# Reading a minibinder interface on a Suppressor of fused domain protein

The target, a Suppressor of fused domain protein from Hymenobacter: MYDLTELQQHLQKNWQVEAQPVLWQSGPTEKLDAAFRVLEFPPGPVHAMWIYSTLGMSLNRPEDLVELHIFSDKQDATLVELLTVVASYHRNGLPLGLHHTVNFGRPWQDNSAASFGFVSLPYLDGEGLEVFEWEGKHLHNLWLIPITEEERDYKINNGWDALEEAFETRQLQYTNPYRPDCV

The starting design, a 64-residue minibinder: RRRRRRFRDDEDDDEDEEEFLELAEEILEEYPGSIAIPYEDENGPYYILLYFDGDELNIYFFSE

This is the structural model for those sequences.
């Protein structure tokens, strides 16, 4: 079992800002580990944006150890709710992982056309952030990218690698809920 | 598309809950690992139905 204090320190070291652990108090907390939190990172020197990350999403899993994070241009408690729901599924259902999509069932933020998410490598930060190692084992901190239905359909029809290439080519505005489609 | 008025449906919220429970039962049978999570806040009771089709996690919110 990985140590949540050490994982939080790993993230804070990479992002050079301290996080506040928060919990969606009225949410499905009994479906998660009692120690589970969402880390809220205010803007800092590495990223001038807010970052929300799960902490403890993969506790009690023998493998498929991941945590998810999402960027925002503002402090937004609805992202705590979103990540809590996704974490609940990962703990109690089948494992989520790289290149999966999530149908949020609502805009990821505000009135965004992005009502889906795509689980990607944390290309903005690299392996130093991605890989948390302890006792010869690995956990992967992965990036949950809000995407539109059109982008999700593009991934289905062309593959995850084509979607990621489109993000790079169109210079994905990853924190803007009203960003243009990349496809 | 706007939701239709309820002139043709009865106005019993129990009927809507029964439709959700039937859908949830069908999804729980069809999708391994699916879960339904009840919870409550100041606006009332909710269910969150979560199911995975092999590539995509679907989140469905039901209130009432």
């Amino acid at each position: 079992m990985y140590d949540l204090t050490e994982l939080q320190q790993h993230l804070q070291k990479n992002w050079q800002v301290e996080a506040q652990p928060v919990l969606w108090q009225s949410g499905p907390t009994e479906k998660l580990d009692a120690a589970f939190r969402v880390l809220e990172f205010p803007p800092g020197p590495v990223h001038a944006m807010w970052i929300y990350s799960t902490l403890g999403m993969s506790l009690n899993r023998p493998e498929d150890l991941v945590e998810l994070h999402i960027f925002s241009d503002k402090q937004d408690a609805t992202l705590v709710e979103l990540l809590t729901v996704v974490a609940s599924y990962h703990r109690n259902g089948l494992p989520l992982g790289l290149h999966h999509t999530v149908n949020f069932g609502r805009p990821w933020q505000d009135n965004s056309a992005a009502s889906f998410g795509f689980v990607s490598l944390p290309y903005l930060d690299g392996e130093g952030l991605e890989v948390f190692e302890w006792e010869g084992k690995h956990l992967h901190n992965l990036w949950l990218i809000p995407i539109t239905e059109e982008e999700r359909d593009y991934k289905i029809n062309n593959g995850w690698d084509a979607l990621e290439e489109a993000f790079e080519t169109r210079q994905l505005q990853y924190t803007n809920p009203y960003r243009p489609d990349c496809v | 598309r706007r939701r239709r008025r309820r002139f043709r449906d009865d106005e019993d919220d129990d009927e809507d809950e029964e439709e959700f429970l039937e859908l949830a039962e069908e999804i729980l049978e069809e999708y391994p690992g699916s879960i339904a999570i009840p919870y409550e806040d100041e606006n009332g009771p909710y269910y969150i139905l979560l199911y995975f089709d092999g590539d995509e996690l679907n989140i469905y919110f039901f209130s009432e």

The site comprised a target strand running through His100 to Asn103, a helix bearing Val85 and Tyr89, and nearby loops. The binder approached with three strands, the third pairing with the target's Thr101 and Asn103 through backbone hydrogen bonds.

Every structure and outcome described here was computed, not measured. Each candidate was built on the baseline, the best design up to that point, and compared with it.

## The strand pairing and its neighbors

The first candidate put leucine in place of the binder's Ile37, asparagine in place of Tyr51 and aspartate in place of Glu56. It ranked far lower. The shorter Asp56 kept a hydrogen bond to target Thr101 and a salt bridge to target Arg152, but no longer reached the target's Val102 or Asn103. Leu37 added contact with target Ser88, and position 51 still only grazed target Tyr89. Binder Asp55 also lost its backbone pairing with Thr101, though no single edit could be blamed.

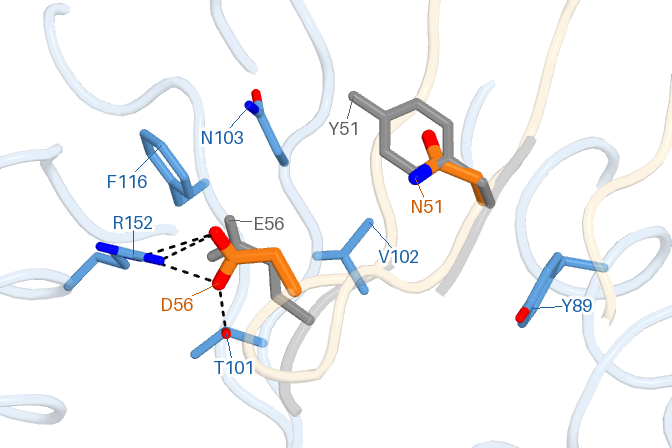
Aspartate in place of Glu56 and asparagine in place of Tyr51 near target Tyr89, Thr101 and Arg152, with old side chains gray, new ones orange and target residues blue. Here and below, any dashes link polar atoms that lie close in one sampled model; a bond that most other predictions lack is treated as absent in the text.

With aspartate in place of the binder's Glu40, isoleucine in place of Leu50 and leucine in place of Glu56, the predicted effect was strongly negative. No reliable binding arrangement emerged. Leu50 had rested on the target's Val85 and Tyr89, and leucine at 56 could not have supplied the salt bridge, but these possible costs were inseparable.

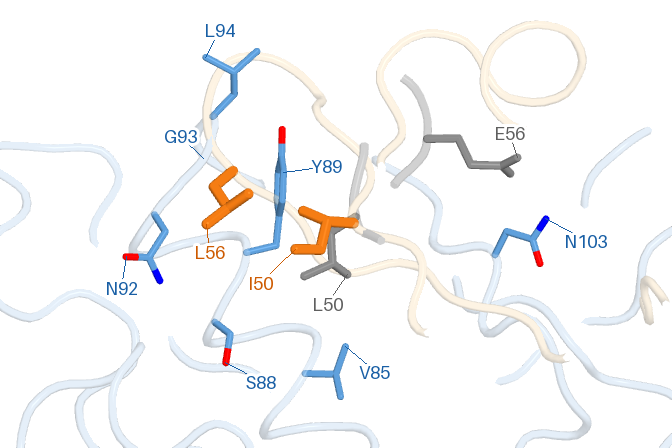
Leucine in place of Glu56 and isoleucine in place of Leu50, overlaid on the earlier pose near target Val85, Tyr89 and Asn103.

Histidine in place of binder Asp55 was computed to be highly unfavorable, leaving the binder's placement uncertain. This loop aspartate had paired with the backbone of target Thr101 and formed a salt bridge with target Lys155. A bulkier ring without the negative charge may have disturbed the turn into the pairing strand.

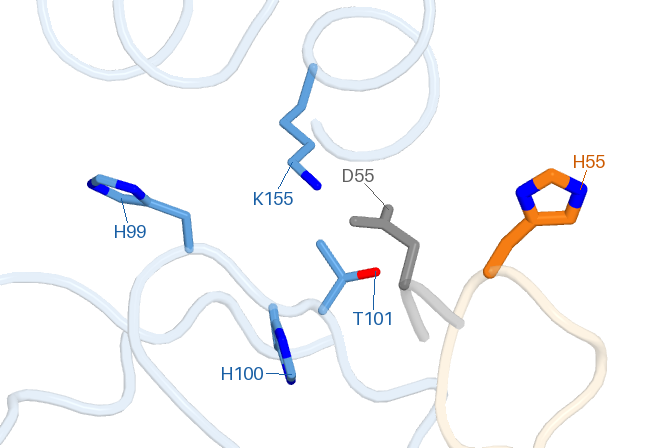
Histidine in place of Asp55, beside target His100, Thr101 and Lys155.

## Side chains around target Tyr89

Tyrosine in place of binder Phe52 ranked far lower and gave no dependable model of the complex. The phenylalanine, on the second strand, had nestled among the target's Tyr89, Leu94, Leu96 and His100. Tyrosine adds only a hydroxyl, so this largely nonpolar pocket probably lacked either room or a hydrogen-bond partner for it.

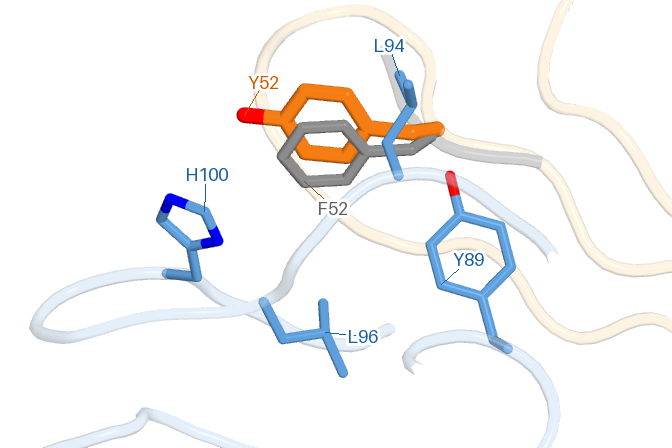
Tyrosine in place of Phe52, among target Tyr89, Leu94, Leu96 and His100.

For aspartate in place of binder Leu57, the predicted effect was severely negative. The leucine had joined the backbone pairing while its side chain lay against the target's Val86, Tyr89, Leu96 and Val102. Burying a carboxylate there would strip it of water with little compensation, which likely explained why no convincing complex formed.

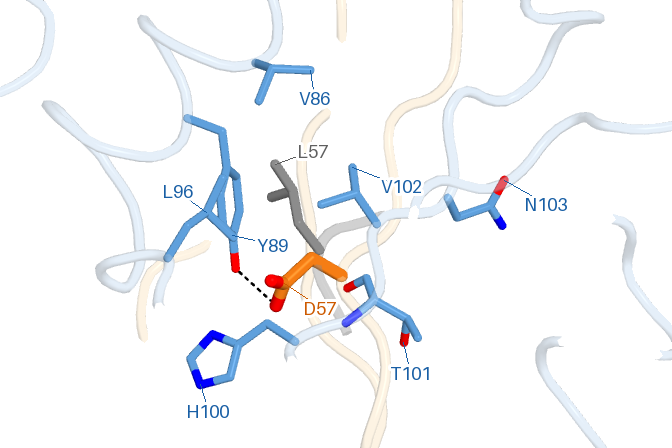
Aspartate in place of Leu57, facing target Val86, Tyr89, Leu96 and Val102.

A candidate with leucine in place of the binder's Phe52, glutamate in place of Asp55 and aspartate in place of Glu56 ranked far lower, and its position on the target was unresolved. Both acids kept their charge but changed length, while the pocket residue became smaller and branched. Preserving general chemical character was evidently not enough.

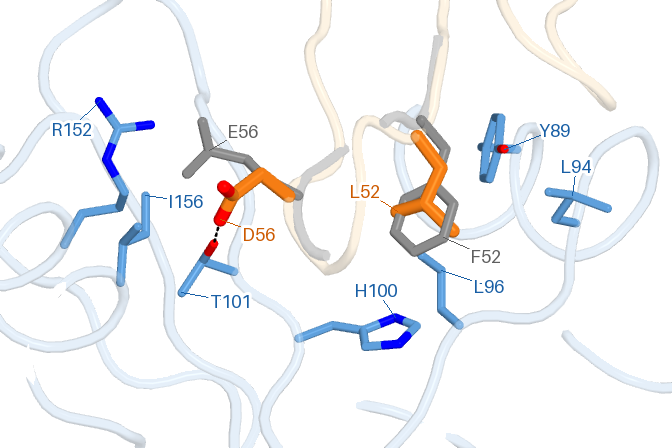
Aspartate in place of Glu56 and leucine in place of Phe52, near target Tyr89, Leu96, Thr101 and Arg152.

Alanine in place of the binder's Leu50, isoleucine in place of Asp55 and serine in place of Glu56 were together computed to be very unfavorable. The binder found no well-defined seat. The edits removed the acids facing target Lys155 and Arg152 and most of a side chain covering the target helix, and any of these losses could have mattered.

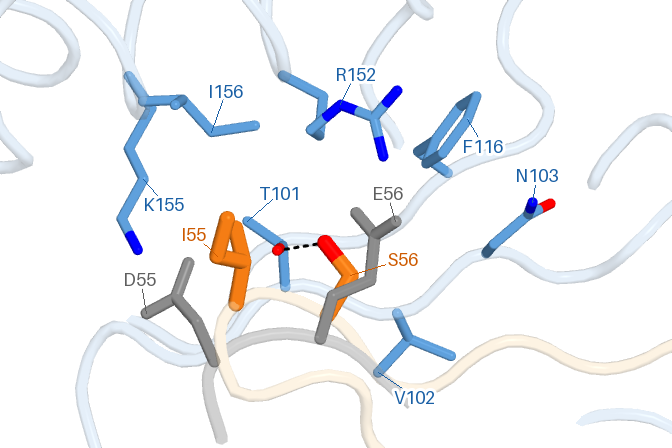
Serine in place of Glu56 and isoleucine in place of Asp55, near target Thr101, Arg152 and Lys155.

Methionine in place of binder Ser34 ranked lower. Neither residue at this loop position made lasting contact with the target, so the interface offered no explanation.

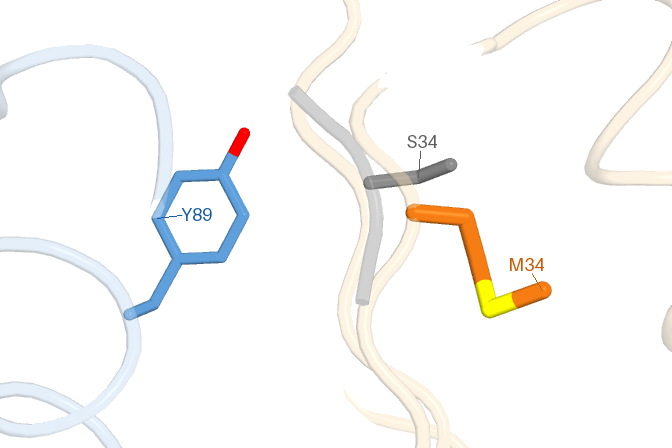
Methionine in place of Ser34, with target Tyr89.

The next candidate carried threonine in place of the binder's Tyr39, threonine in place of Phe52 and tyrosine in place of Glu56. Its predicted effect was heavily negative, with no trustworthy complex. It gave up the ring that had touched target Trp24, the ring in the pocket and the acid beside target Arg152 all at once.

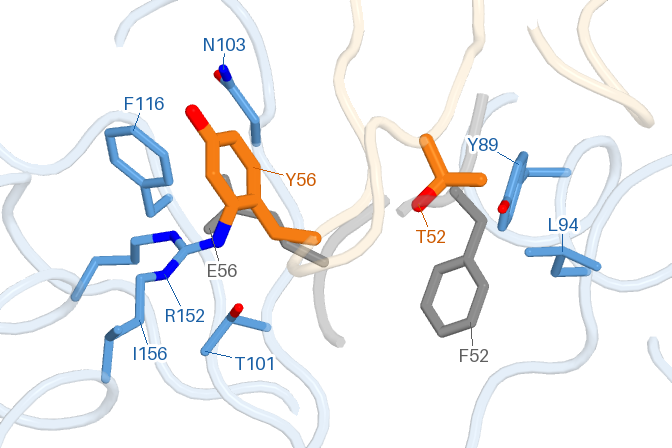
Tyrosine in place of Glu56 and threonine in place of Phe52, near target Tyr89, Leu94, Thr101 and Arg152.

Combining alanine in place of the binder's Gly33, tryptophan in place of Leu50 and glutamate in place of Asp55 ranked far lower. Again the binder could not be placed reliably. Tryptophan may have crowded the target helix at Val85 and Tyr89, although either loop edit could also have contributed.

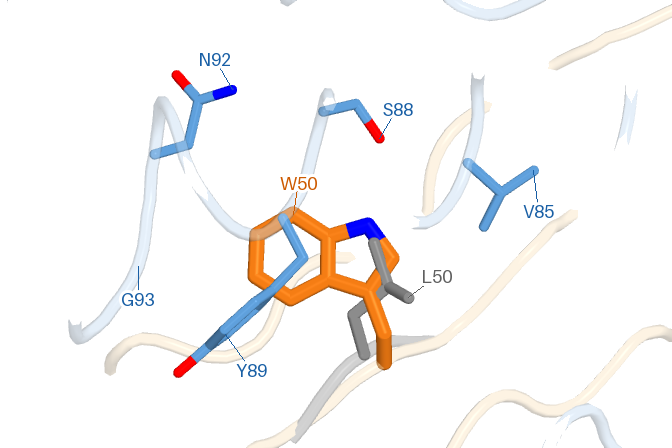
Tryptophan in place of Leu50, beside target Val85, Ser88 and Tyr89.

Methionine in place of binder Phe52 was computed to be favorable and became the baseline. Met52 kept contact with the target's Tyr89 and Leu96, gave up Leu94 and His100, and gained a hydrogen bond from its backbone to Tyr89. Binder Asp55 now leaned on His100. A flexible, unbranched, nonpolar side chain may have let the strand settle more comfortably than either ring had.

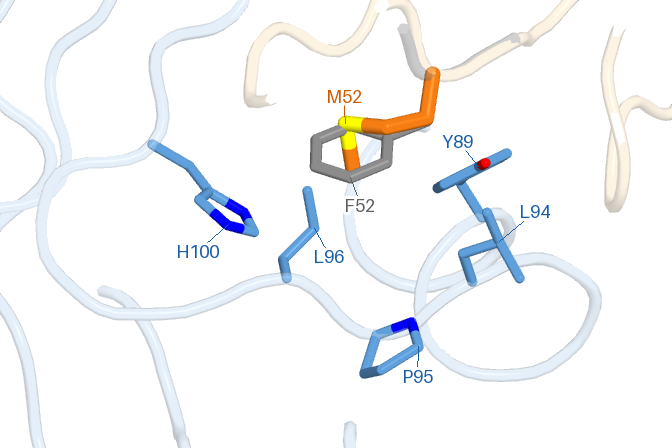
Methionine in place of Phe52, among target Tyr89, Leu94, Leu96 and His100.

Valine in place of binder Ile35 ranked lower than this Met52 baseline. Both first-strand residues touched the target's Tyr89 and Asn92. With one carbon fewer, valine perhaps covered that surface less fully.

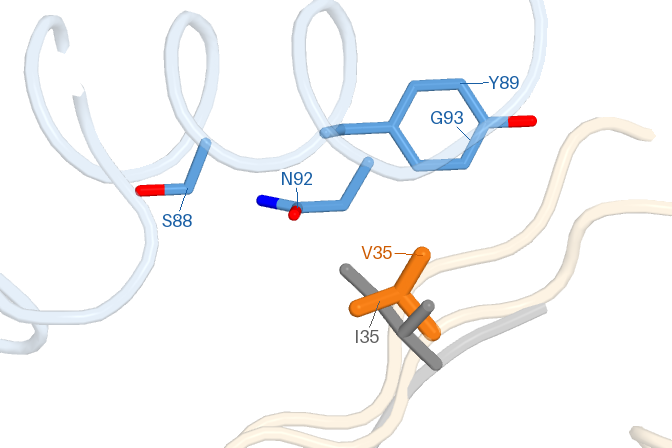
Valine in place of Ile35, next to target Tyr89 and Asn92.

## Along the second and third strands

On its own, leucine in place of binder Glu56 had a large negative predicted effect. It still lay against the target's Thr101, Asn103 and Phe116 and added Val102, but lost the hydrogen bond to Thr101 and the salt bridge to Arg152. Two binder contacts with the target helix also disappeared. Nonpolar contact seemed a poor substitute for those polar links. Since the earlier candidates with aspartate here had also fallen, reach may have mattered alongside charge.

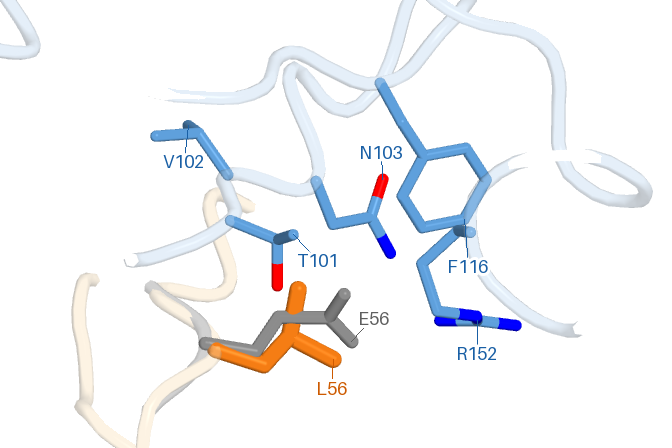
Leucine in place of Glu56, near target Thr101, Asn103, Phe116 and Arg152.

Arginine in place of binder Tyr51 ranked far lower, although both residues merely brushed target Tyr89. Small contact shifts elsewhere did not account for so large a drop. The tyrosine may have supported the binder's own fold, which would also fit the earlier result involving asparagine.

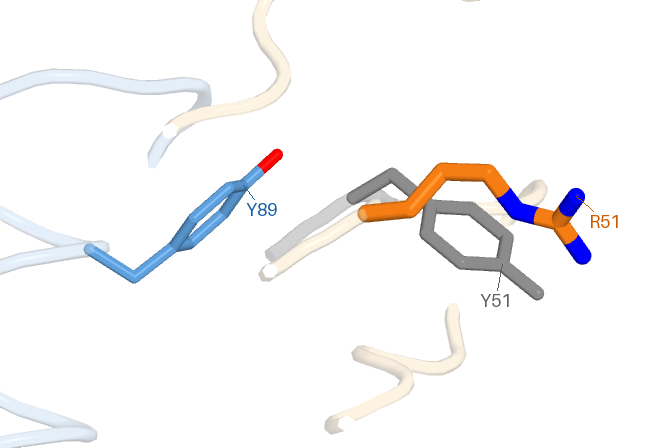
Arginine in place of Tyr51, with target Tyr89.

## The target helix and the loop at Pro28

Methionine in place of the binder's Ile37, glutamine in place of Leu50 and tyrosine in place of Phe61 were jointly computed to be favorable, and all three joined Met52 in the baseline. Gln50 stayed against target Tyr89 and exchanged nonpolar contact with target Val85 for a hydrogen bond to its backbone. Tyr61 kept the contact with target Arg106, whereas Met37 left target Pro28 and only skimmed Lys31.

Binder Tyr39 meanwhile shifted from the target's Trp24 onto Gly27 and Pro28, and the backbone of binder Glu40 formed a hydrogen bond to target Ser26. The new polar links may have helped, but no edit was tested alone.

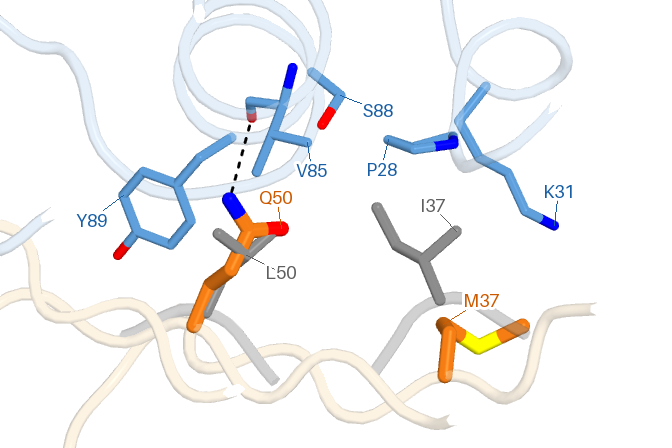
Glutamine in place of Leu50 and methionine in place of Ile37, near target Pro28, Lys31, Val85 and Tyr89.

With glutamine in place of the binder's Ile35, arginine in place of Glu40 and lysine in place of Asn43, the candidate ranked lower. Gln35 retained its neighbors and added a hydrogen bond to the backbone of target Asn92, but Arg40 lost the bond to target Ser26. Position 43 stayed clear of the target. An added hydrogen bond did not guarantee a net gain.

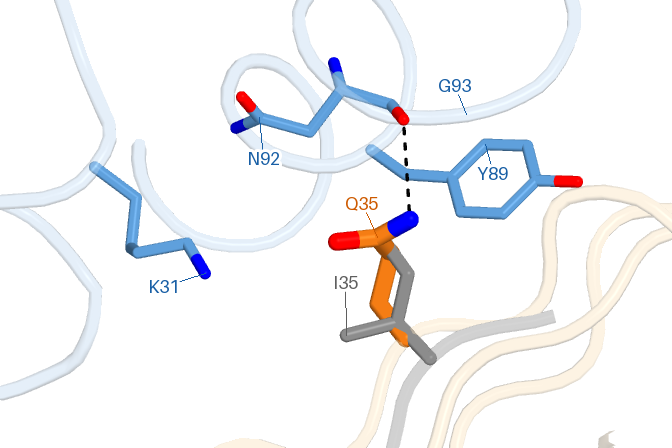
Glutamine in place of Ile35, near target Tyr89 and Asn92.

Phenylalanine in place of binder Tyr39 had a negative predicted effect. The ring kept the target's Gly27 and Pro28 and also reached Trp24, but binder Glu40 lost its bond to target Ser26. The hydroxyl may have helped position this stretch indirectly.

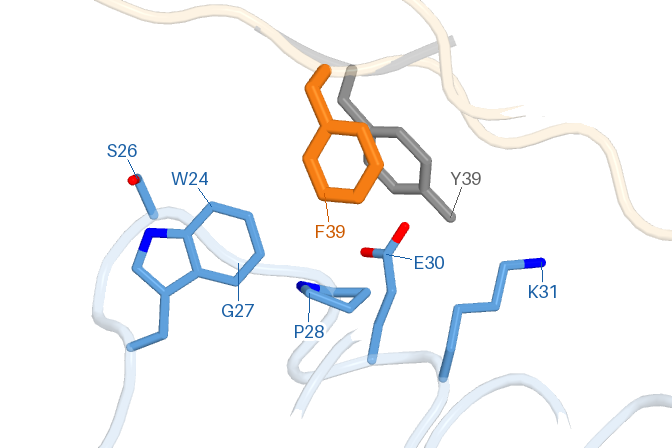
Phenylalanine in place of Tyr39, beside target Trp24, Ser26, Gly27 and Pro28.

## The whole interface

The best design carried Met37, Gln50, Met52 and Tyr61. It ranked far higher than the start, and its interface was predicted with confidence.

Its sequence: RRRRRRFRDDEDDDEDEEEFLELAEEILEEYPGSIAMPYEDENGPYYILQYMDGDELNIYYFSE

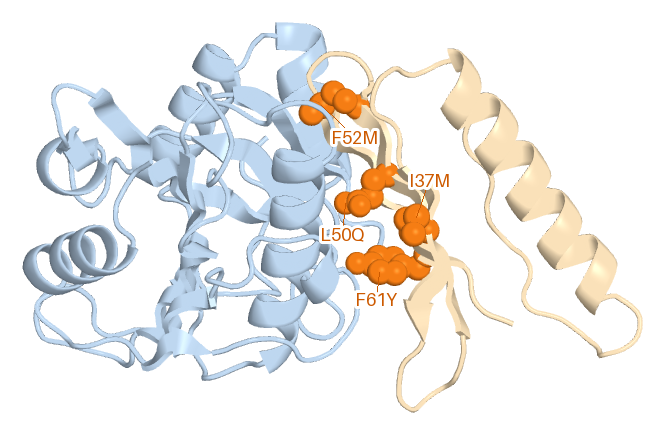
The whole final complex, with the target pale blue, the binder pale orange and side chains that differ from the start as orange spheres.

The predictions favored a binder strand paired with the target's Thr101 and Asn103. Along it, they favored a small acid at binder position 55, glutamate at 56 reaching target Arg152, and nonpolar Leu57 against the target's Tyr89, Leu96 and Val102. Binder Ile35 and flexible Met52 suited the surface around Tyr89. Glutamine at binder position 50 and tyrosine at 61 were supported only as part of a combination.

The predictions also favored keeping the binder's Ser34, Tyr39 and Tyr51, even where direct contact was scant. They argued against burying charge at 57, placing tyrosine at 52, shortening Ile35, or trading the acids at 55 and 56 for bulky or nonpolar side chains.